# Fitting an antibody to an arginine-rich site on an Aeromonas protein

How does a binder hold a surface where arginines sit beside hydrophobic side chains and exposed backbone? An arginine offers a charged tip that pairs with carboxylates and a long stem that accepts nonpolar packing, but covering a charge without a partner costs energy. That is the problem posed by our target, an NlpC/P60 domain-containing protein from Aeromonas.

Target sequence: MVNCDDLIGTRFEYGGRTPGVALDCYGLLMELYRRAYGISLPDYSSPTSAAEISALMRGQLHLWRPVEDVEPGVVLFMRLGRFTHVAMYLGDDEFIHTSEVTGGVCRERLSNWINRIEGLYRYAAQNPTDHPVCDHQEPSGP

Starting antibody Fv: VH: QITLKESGPTLVKPTQTLTLTCTFSGFSVSEPGLEASWIRQPPGKALEWLALIDYKDEKANNPSLKSRLTVTKDTSKNQVVLTMTNMDPVDTATYYCARSDYLDAFDYWGQGTLVTVSS VL: DIQMTQSPSSLSTSVGDRVTITCRASQGSFNGYAWYQQKPGKAPKLLIYEVNTLQSGVASRFSGSGSGTDFTFTISSLQPEDVATYFCQQLYGDTFTFGQGTKLEIK

Structure prediction before any mutation:
């Protein structure tokens, strides 16, 4: 089972590709895909801004297949103003992402962001029956 | 106490170039995620968005006016500057600066400055 | 080009009444709908962003709803201080577009 709890708090940096050191939103997605599916997503040049990430993601959208259901492991394509942002749904109304504003990898509630969702995607080369296992740890009860 | 304040001429002649400055207080024009826009409103008419510049100096312009508009940023003075060429009486309007962020809306506005274009 | 059609263009009603203003985007739109209040001689004031999220410091009688191309702004119980012109706004791609406005008056 892939555990992504250790990614929480990794610092945000444009072009970041190293878990535990620095990630941007796409770098986080690359790491999640490697952990959950064993898939190496294409790596792009080192973007320095949200505009550069947006251009790279829009240019590669043909590698992504739209899906209809919000299930764990589904990629959320979001609009943040003029820019494309990406995240992964974890289940139970939570998704994981990172941005310059958050400063690091964190979980957010999908219901608070629903108006920003542009689409739901899986990587096109992904097996349709693949089941992601990026679980978050539940609190221990007394 | 976030404020935006427009400054510049209130009267220009047709064909002249308008230059307006927006000065920001209480936040930096380089703050991540923030964008500064210019928006105008002719007397009694609708708002019209003109142009923006973001914290990384990326820009966007209203397509109908793009050949006439230049927006620049001076981080050291915390200012954004609009230049609009070939002014015409139909460009008479109140000009606002405003900011937006990842929320796709303008949360802070200047008071606006009325610019009259006449001979 | 995206056009924002706001309706009605003017409205006159009584204190305590429910007020409804609509906006329609002309074609498929993504993201970013907001509502503004503007009083004479003043800059617009943001009331609602992201369709239905109330801006901090804005009274709870204001609300927004909608999806796709059809969006609605509501004042649940009109107050005297709500006399103003109201504008909707859309962000599509890199472009902000405003509705033509609704002038709200009290009978």
């Amino acid at each position: 089972m892939v555990n992504c709890d250790d990614l929480i708090g990794t610092r945000f940096e444009y072009g970041g590709r190293t878990p535990g050191v620095a990630l941007d939103c796409y770098g986080l997605l690359m790491e999640l895909y490697r952990r959950a599916y064993g898939i190496s997503l294409p790596d792009y040049s080192s973007p320095t801004s949200a505009a550069e990430i947006s251009a790279l993601m829009r240019g590669q959208l043909h590698l992504w297949r739209p899906v209809e259901d919000v299930e764990p492991g589904v990629v959320l394509f979001m609009r943040l103003g003029r820019f494309t942002h990406v995240a992964m749904y974890l289940g139970d109304d939570e998704f994981i992402h990172t941005s310059e504003v958050t400063g690091g990898v964190c979980r957010e509630r999908l219901s608070n962001w629903i108006n920003r969702i542009e689409g739901l995607y899986r990587y096109a080369a992904q097996n349709p029956t693949d089941h992601p296992v990026c679980d978050h740890q539940e609190p221990s009860g007394p | 106490q976030i404020t935006l304040k427009e400054s510049g001429p209130t009267l220009v002649k047709p064909t002249q170039t308008l230059t307006l400055t927006c000065t920001f207080s209480g936040f930096s024009v380089s703050e991540p995620g923030l964008e500064a826009s210019w928006i105008r409103q002719p007397p009694g008419k609708a708002l019209e968005w003109l142009a923006l510049i973001d914290y990384k100096d990326e820009k966007a312009n209203n397509p109908s006016l793009k050949s006439r508009l230049t927006v620049t940023k001076d981080t050291s003075k915390n200012q954004v500057v609009l230049t609009m060429t070939n002014m015409d009486p139909v460009d008479t309007a109140t000009y606002y600066c405003a900011r937006s962020d990842y929320l796709d809306a303008f949360d802070y506005w200047g008071q606006g400055t009325l610019v009259t274009v006449s001979s | 080009d995206i056009q924002m059609t706001q309706s009605p263009s003017s409205l006159s009603t009584s204190v305590g009444d429910r007020v409804t203003i609509t906006c329609r985007a002309s074609q498929g739109s993504f993201n970013g709908y907001a509502w503004y209040q503007q009083k004479p001689g003043k800059a617009p004031k943001l009331l609602i962003y992201e369709v239905n999220t109330l801006q901090s410091g804005v009274a709870s009688r204001f609300s927004g709803s909608g999806s796709g191309t059809d969006f609605t702004f509501t004042i649940s119980s009109l107050q005297p201080e709500d006399v103003a012109t109201y504008f909707c706004q859309q962000l599509y791609g890199d472009t902000f577009t405003f509705g033509q406005g609704t002038k709200l008056e009290i009978k």

Every structure and binding outcome here comes from computation, not experiment. Numbering runs sequentially along each chain rather than by an antibody scheme.

At the start, target R82 forms salt bridges with heavy E35, heavy D54 and light D94, while light E50 pairs with target R116. Each round edits the running best, and its swaps are kept only if they improve the prediction.

## Around target R82 and E100

Round 1. Heavy P32 rests on target E100, heavy K56 grazes target Y14 and T48, and light D94 pairs with target R82. Would heavy P32Y/K56N with light D94W disrupt binding?

Prediction: Yes, binding is disrupted. No reliable pose emerges. Losing an acid beside the arginine is a plausible cause, but the three swaps cannot be separated.

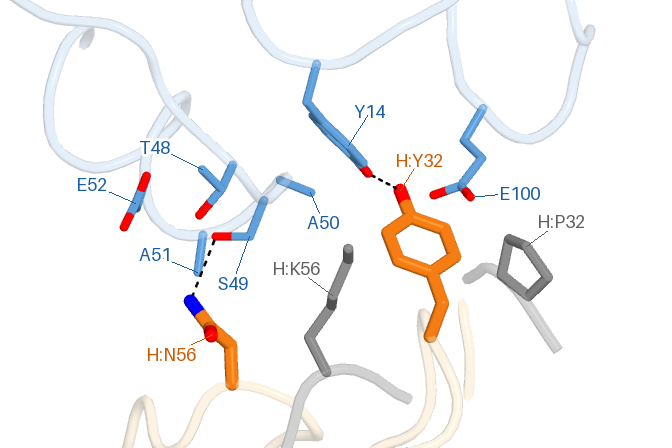
Heavy P32Y/K56N near target Y14, T48 and E100, with old side chains gray, new ones orange and target residues blue. Each close-up shows one of several predicted models, with close polar atoms joined by dashes; only those that persist from model to model count as bonds in the text.

Round 2. Heavy Y55 hydrogen-bonds to target Y14 and E100. Heavy Y102 lies against target L80 and V101 and shares a backbone hydrogen bond with G81. Suppose we introduce heavy Y55K/Y102R: what happens to binding?

Prediction: It probably weakens. The binder finds no convincing placement, perhaps because two rings give way to flexible cations facing a site already rich in positive charge.

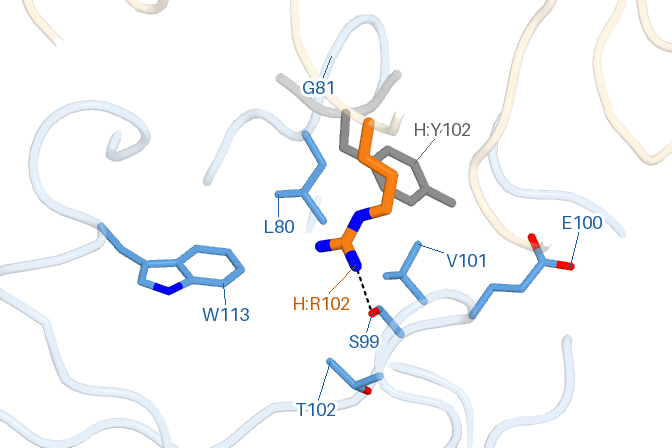
Heavy Y102R beside target L80, G81 and V101.

Round 3. Return to light D94 and its salt bridge with target R82. If I introduce light D94F alone, does binding go down?

Prediction: Yes, it drops. The pose is again uncertain. Both aromatic replacements remove the carboxylate, which suggests that this charge helps seat the starting design.

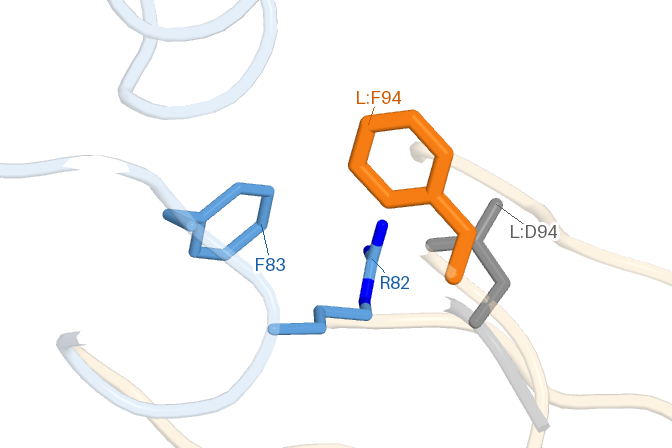
Light D94F beside target R82 and F83.

## Heavy CDR3 and the neighbouring loops

Round 4. Heavy Y102 contacts target L80, G81 and V101, while light G93 brushes target R82. Rank heavy Y102T with light G93P against the running best: which binds more strongly?

Prediction: Neither; they look equivalent. The threonine still meets target L80 and makes a backbone hydrogen bond to R116. The proline skims target R79, and light N31 gains contact with target N115. The tyrosine ring seems dispensable, at least in this pairing.

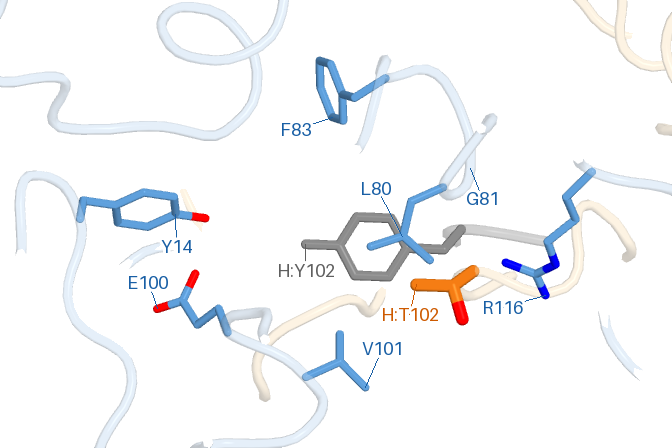
Heavy Y102T among target L80, G81, V101 and R116.

Round 5. Heavy L103 only just reaches target R116. In which direction does heavy L103E shift affinity?

Prediction: Neither direction; affinity is likely unchanged. Heavy Y102 gains a backbone hydrogen bond to target R116, and heavy D104 settles against target G81. The glutamate itself forms no salt bridge, which may be why it brings no benefit.

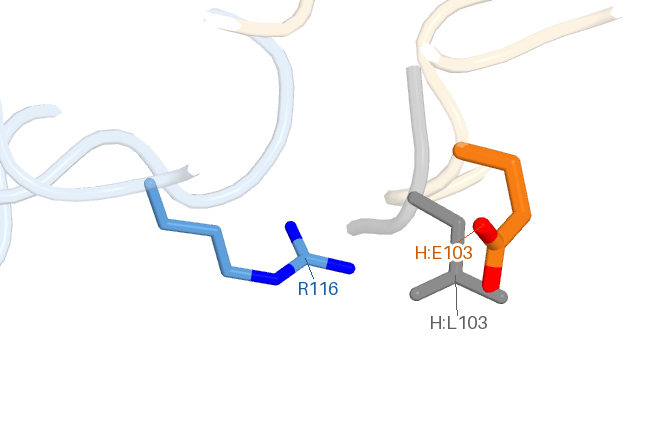
Heavy L103E beside target R116.

Round 6. Heavy K56 lightly touches target Y14 and T48, as heavy D104 does target G81. Would heavy K56F/D104E disrupt binding?

Prediction: Yes, binding suffers. Without a trustworthy pose, contacts cannot tell us whether the new ring, the longer acid or both are responsible.

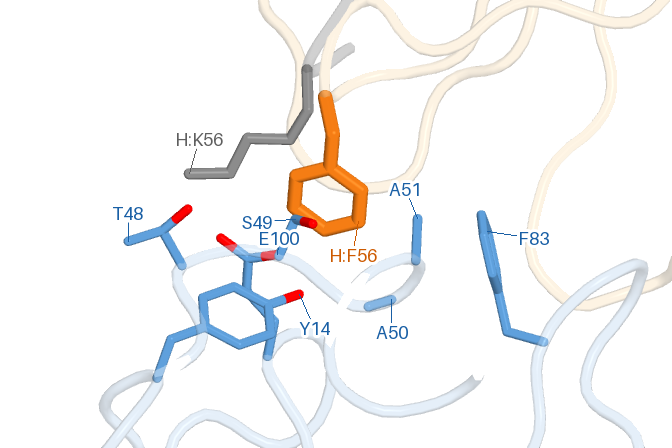
Heavy K56F, laid onto the earlier design's pose, near target Y14, T48 and E100.

Round 7. Heavy A36, in CDR1, has no lasting contact with the target. Suppose heavy A36G removes its methyl group: what happens to binding?

Prediction: It likely improves, and this variant becomes the running best. The glycine makes no steady contact either, so contacts do not explain the gain. It might let the neighbouring heavy E35 sit more comfortably against target R82.

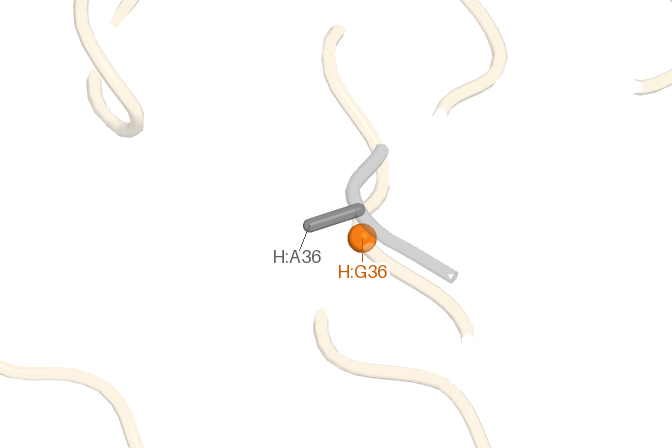
Heavy A36G, with no target residue close enough to be drawn.

Round 8. Heavy E58 sits near a like charge, target E52. Heavy Y102 now lies against target L80, F83 and V101, with its backbone bonded to G81. If I introduce heavy E58D/Y102L, does binding go down?

Prediction: No, it goes up, and both swaps join the running best. The shorter acid forms a salt bridge with target R82, while the leucine keeps the contacts with L80, F83 and G81. Light F30 also gains packing against target R79, R116 and I117. Exchanging repulsion for attraction is an appealing explanation, though neither swap is tested alone.

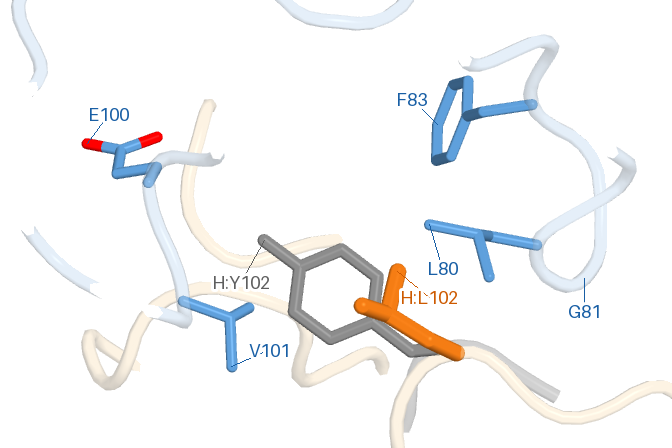
Heavy Y102L among target L80, G81, F83 and V101.

## Along target R79 to R82 and N115 to E118

Round 9. Heavy P32 rests on target E100 and V101, and heavy E35 pairs with target R82. Light F30 spreads across target R79 and N115 through E118. Which binds more strongly, heavy P32V/E35D with light F30G, or the running best?

Prediction: The running best, by a wide margin. The variant has no dependable pose. Deleting a broadly packed ring could be costly, as could shortening the acid or losing the proline's rigidity.

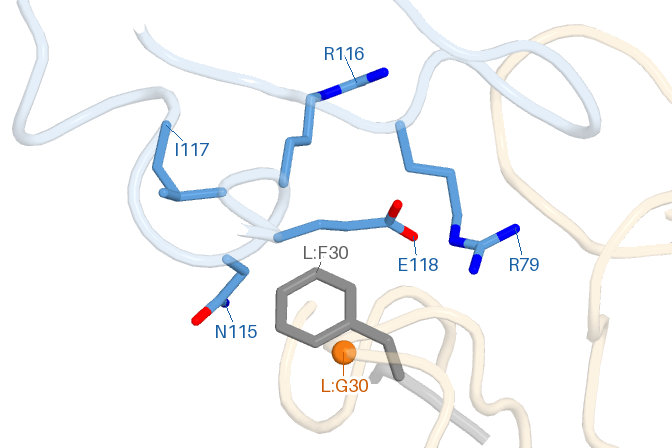
Light F30G facing target R79 and N115 through E118.

Round 10. Heavy D104 grazes target G81, and light F30 covers that same broad patch. Which way does heavy D104L with light F30N shift affinity?

Prediction: Downward; affinity likely drops sharply. The leucine meets target G81 and light N31 reaches target R79, but the new asparagine offers only a hydrogen bond to the backbone of target I117. Hydrogen bonds to the target backbone at G81 and N115 disappear, along with heavy K56's packing on target Y14. A small amide probably cannot replace the ring's surface.

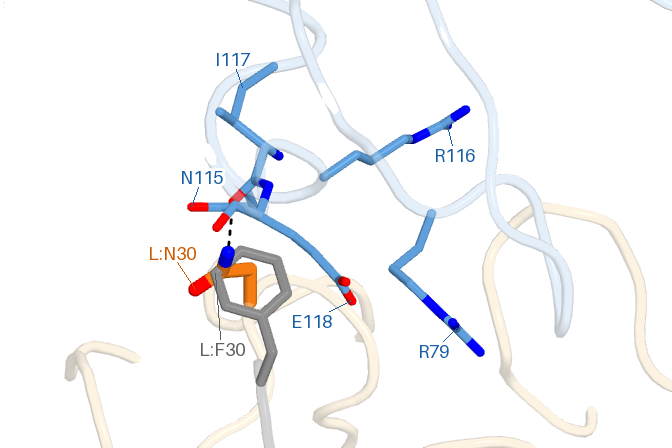
Light F30N near target R79, R116 and I117.

Round 11. Heavy S30 makes no steady target contact, while light L91 leans on target G81 and R82. Would heavy S30N with light L91F disrupt binding?

Prediction: Yes, severely. No credible pose remains to explain the loss. The larger ring may fit poorly in these surroundings, but the heavy-chain swap cannot be cleared of blame.

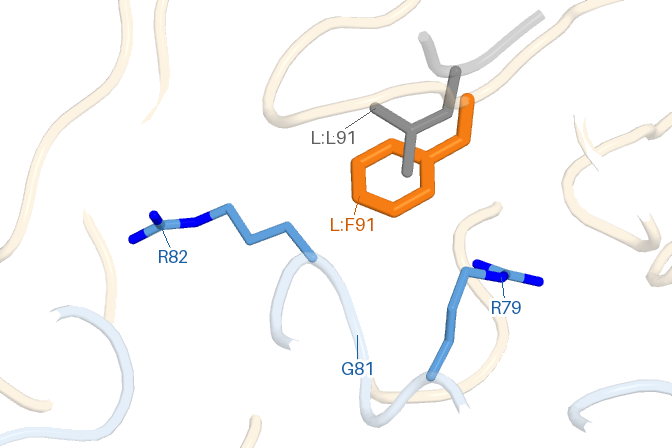
Light L91F beside target R79, G81 and R82.

Round 12. Heavy L103 now skims target G81 and R116. Suppose heavy L103E is introduced again, this time with the swaps of rounds 7 and 8 present. What happens?

Prediction: Binding probably weakens greatly. The glutamate does bridge to target R116, heavy D104 pairs with target R79, and new backbone hydrogen bonds form. However, heavy D58 loses target R82, and light F30 loses its packing on target R79 and R116. The new pairs apparently displace more valuable contacts, which the design in round 5 did not have to lose.

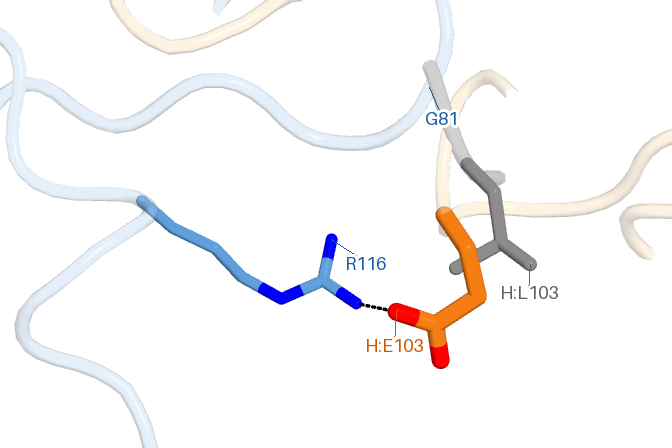
Heavy L103E beside target G81 and R116.

Round 13. Light G32 has no stable target contact, and light L91 rests against target G81 and R82. If I introduce light G32A/L91F, does binding go down?

Prediction: Yes, it drops. The alanine brushes target R79, and the phenylalanine lies against R82. Heavy D104 again pairs with target R79, while heavy D58 loses its salt bridge, heavy L102 its bond to target G81, and light F30 its packing on target R79. This looks like a similarly poor exchange.

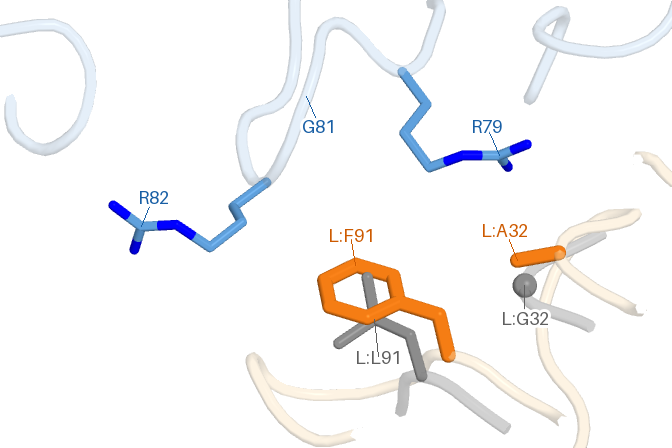
Light G32A/L91F near target R79, G81 and R82.

Round 14. Heavy L103 makes only glancing contact with target G81 and R116. Rank heavy L103Y against the running best: which binds more strongly?

Prediction: The running best, by far. The tyrosine presses against target R116, and heavy D104 against target G81. Yet heavy P32, K56 and L102 lose interactions with target E100, Y14 and G81, respectively. As in round 12, engaging the arginine from this position seems to unsettle the wider interface.

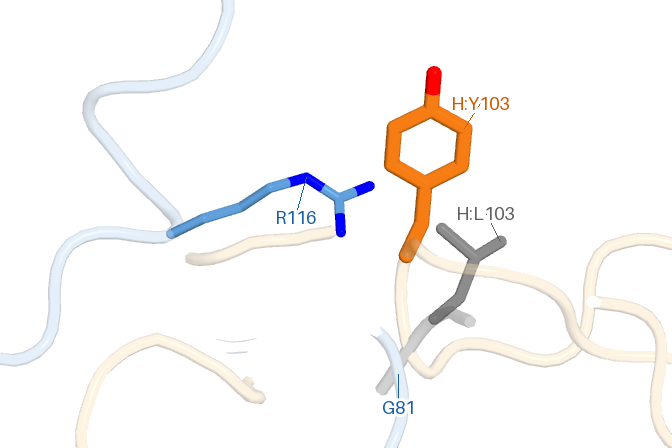
Heavy L103Y beside target G81 and R116.

## The CDR2 loops and their surroundings

Round 15. Heavy D58 forms a salt bridge with target R82. In which direction does heavy D58K shift affinity?

Prediction: Downward; affinity likely drops. The binder adopts a different pose, with the lysine against target N115. Reversing the charge presumably makes its old place beside the arginine unfavorable.

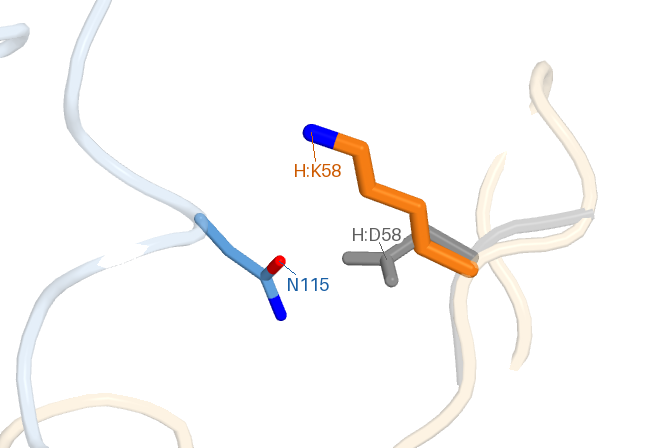
Heavy D58K near target N115, with the old binder laid onto the new pose.

Round 16. Heavy K56 rests on target Y14, heavy D104 grazes target G81, and light L91 contacts target G81 and R82. Would heavy K56E/D104L with light L91F disrupt binding?

Prediction: No, it enhances binding, and all three swaps enter the running best. The glutamate lies against target Y14 and S49 and hydrogen-bonds to Y14 and the A50 backbone, despite the like charge of nearby target E100. The leucine covers target G81 and R82, and the phenylalanine also meets R82.

Heavy Y55 loses its hydrogen bond to target E100, and heavy L102 trades its bond to target G81 for packing. Two of these swaps appeared in losing combinations, so the gain may come from the glutamate, or from the leucine and phenylalanine fitting together around the arginine.

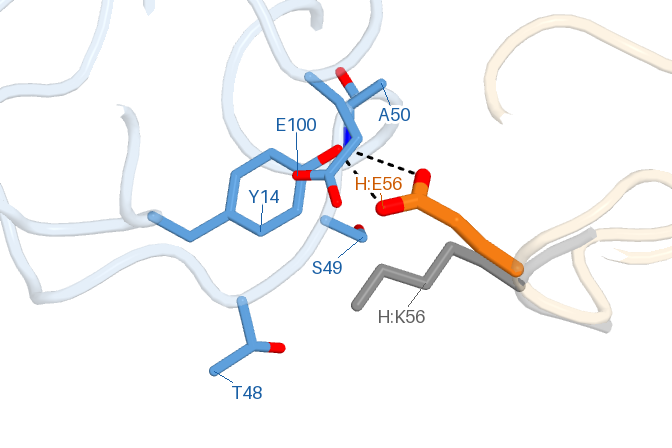
Heavy K56E among target Y14, S49, A50 and E100.

Round 17. Light N31 hydrogen-bonds to the backbone of target N115. Light E50 has a backbone hydrogen bond to that residue and a salt bridge with target R116. Suppose we introduce light N31D/E50N: what happens to binding?

Prediction: It probably weakens a great deal. Both new residues bond to target N115, and the aspartate touches R116 and bonds to its backbone, but the salt bridge is gone. Light F30 loses target R79 and light T53 its bond to target N115, despite some new packing elsewhere. Moving the acid to another loop apparently cannot reproduce its geometry.

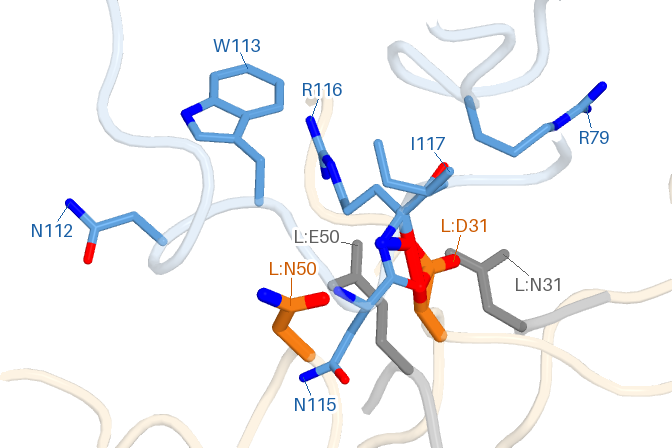
Light N31D/E50N near target R79, N115 and R116.

## The whole interface

The overall best is the design from round 16, carrying heavy A36G/K56E/E58D/Y102L/D104L and light L91F. It is predicted to bind far better than the start, with moderate confidence in the modelled interface.

Final design: VH: QITLKESGPTLVKPTQTLTLTCTFSGFSVSEPGLEGSWIRQPPGKALEWLALIDYEDDKANNPSLKSRLTVTKDTSKNQVVLTMTNMDPVDTATYYCARSDLLLAFDYWGQGTLVTVSS VL: DIQMTQSPSSLSTSVGDRVTITCRASQGSFNGYAWYQQKPGKAPKLLIYEVNTLQSGVASRFSGSGSGTDFTFTISSLQPEDVATYFCQQFYGDTFTFGQGTKLEIK

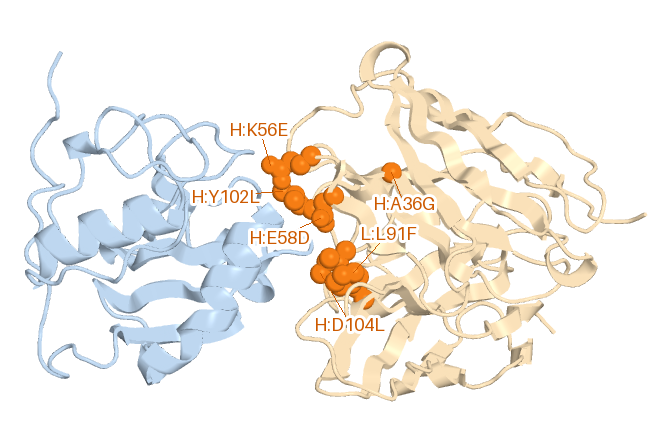
The final complex, with the target pale blue, the binder pale orange and side chains that differ from the start as orange spheres.

So what does this target want? The predictions favor surrounding target R82 with acids at heavy 35, 54 and 58, and with nonpolar side chains at heavy 52, heavy 104 and light 91. Along target N115 to E118, they favor an aromatic ring at light 30, an acid at light 50, and hydrogen-bonding residues at light 31, 52 and 53. Glycine at heavy 36 helps on its own. Glutamate at heavy 56, leucines at heavy 102 and 104, and phenylalanine at light 91 are supported only in combination.

The predictions argue against a positive charge at heavy 58, a small residue at light 30, and glutamate or tyrosine in place of heavy L103. They also disfavor aromatics at light 94, although its starting salt bridge is not among the final contacts. Above all, they favor preserving the charge pairs and broad packing that carry this interface over adding a contact at their expense.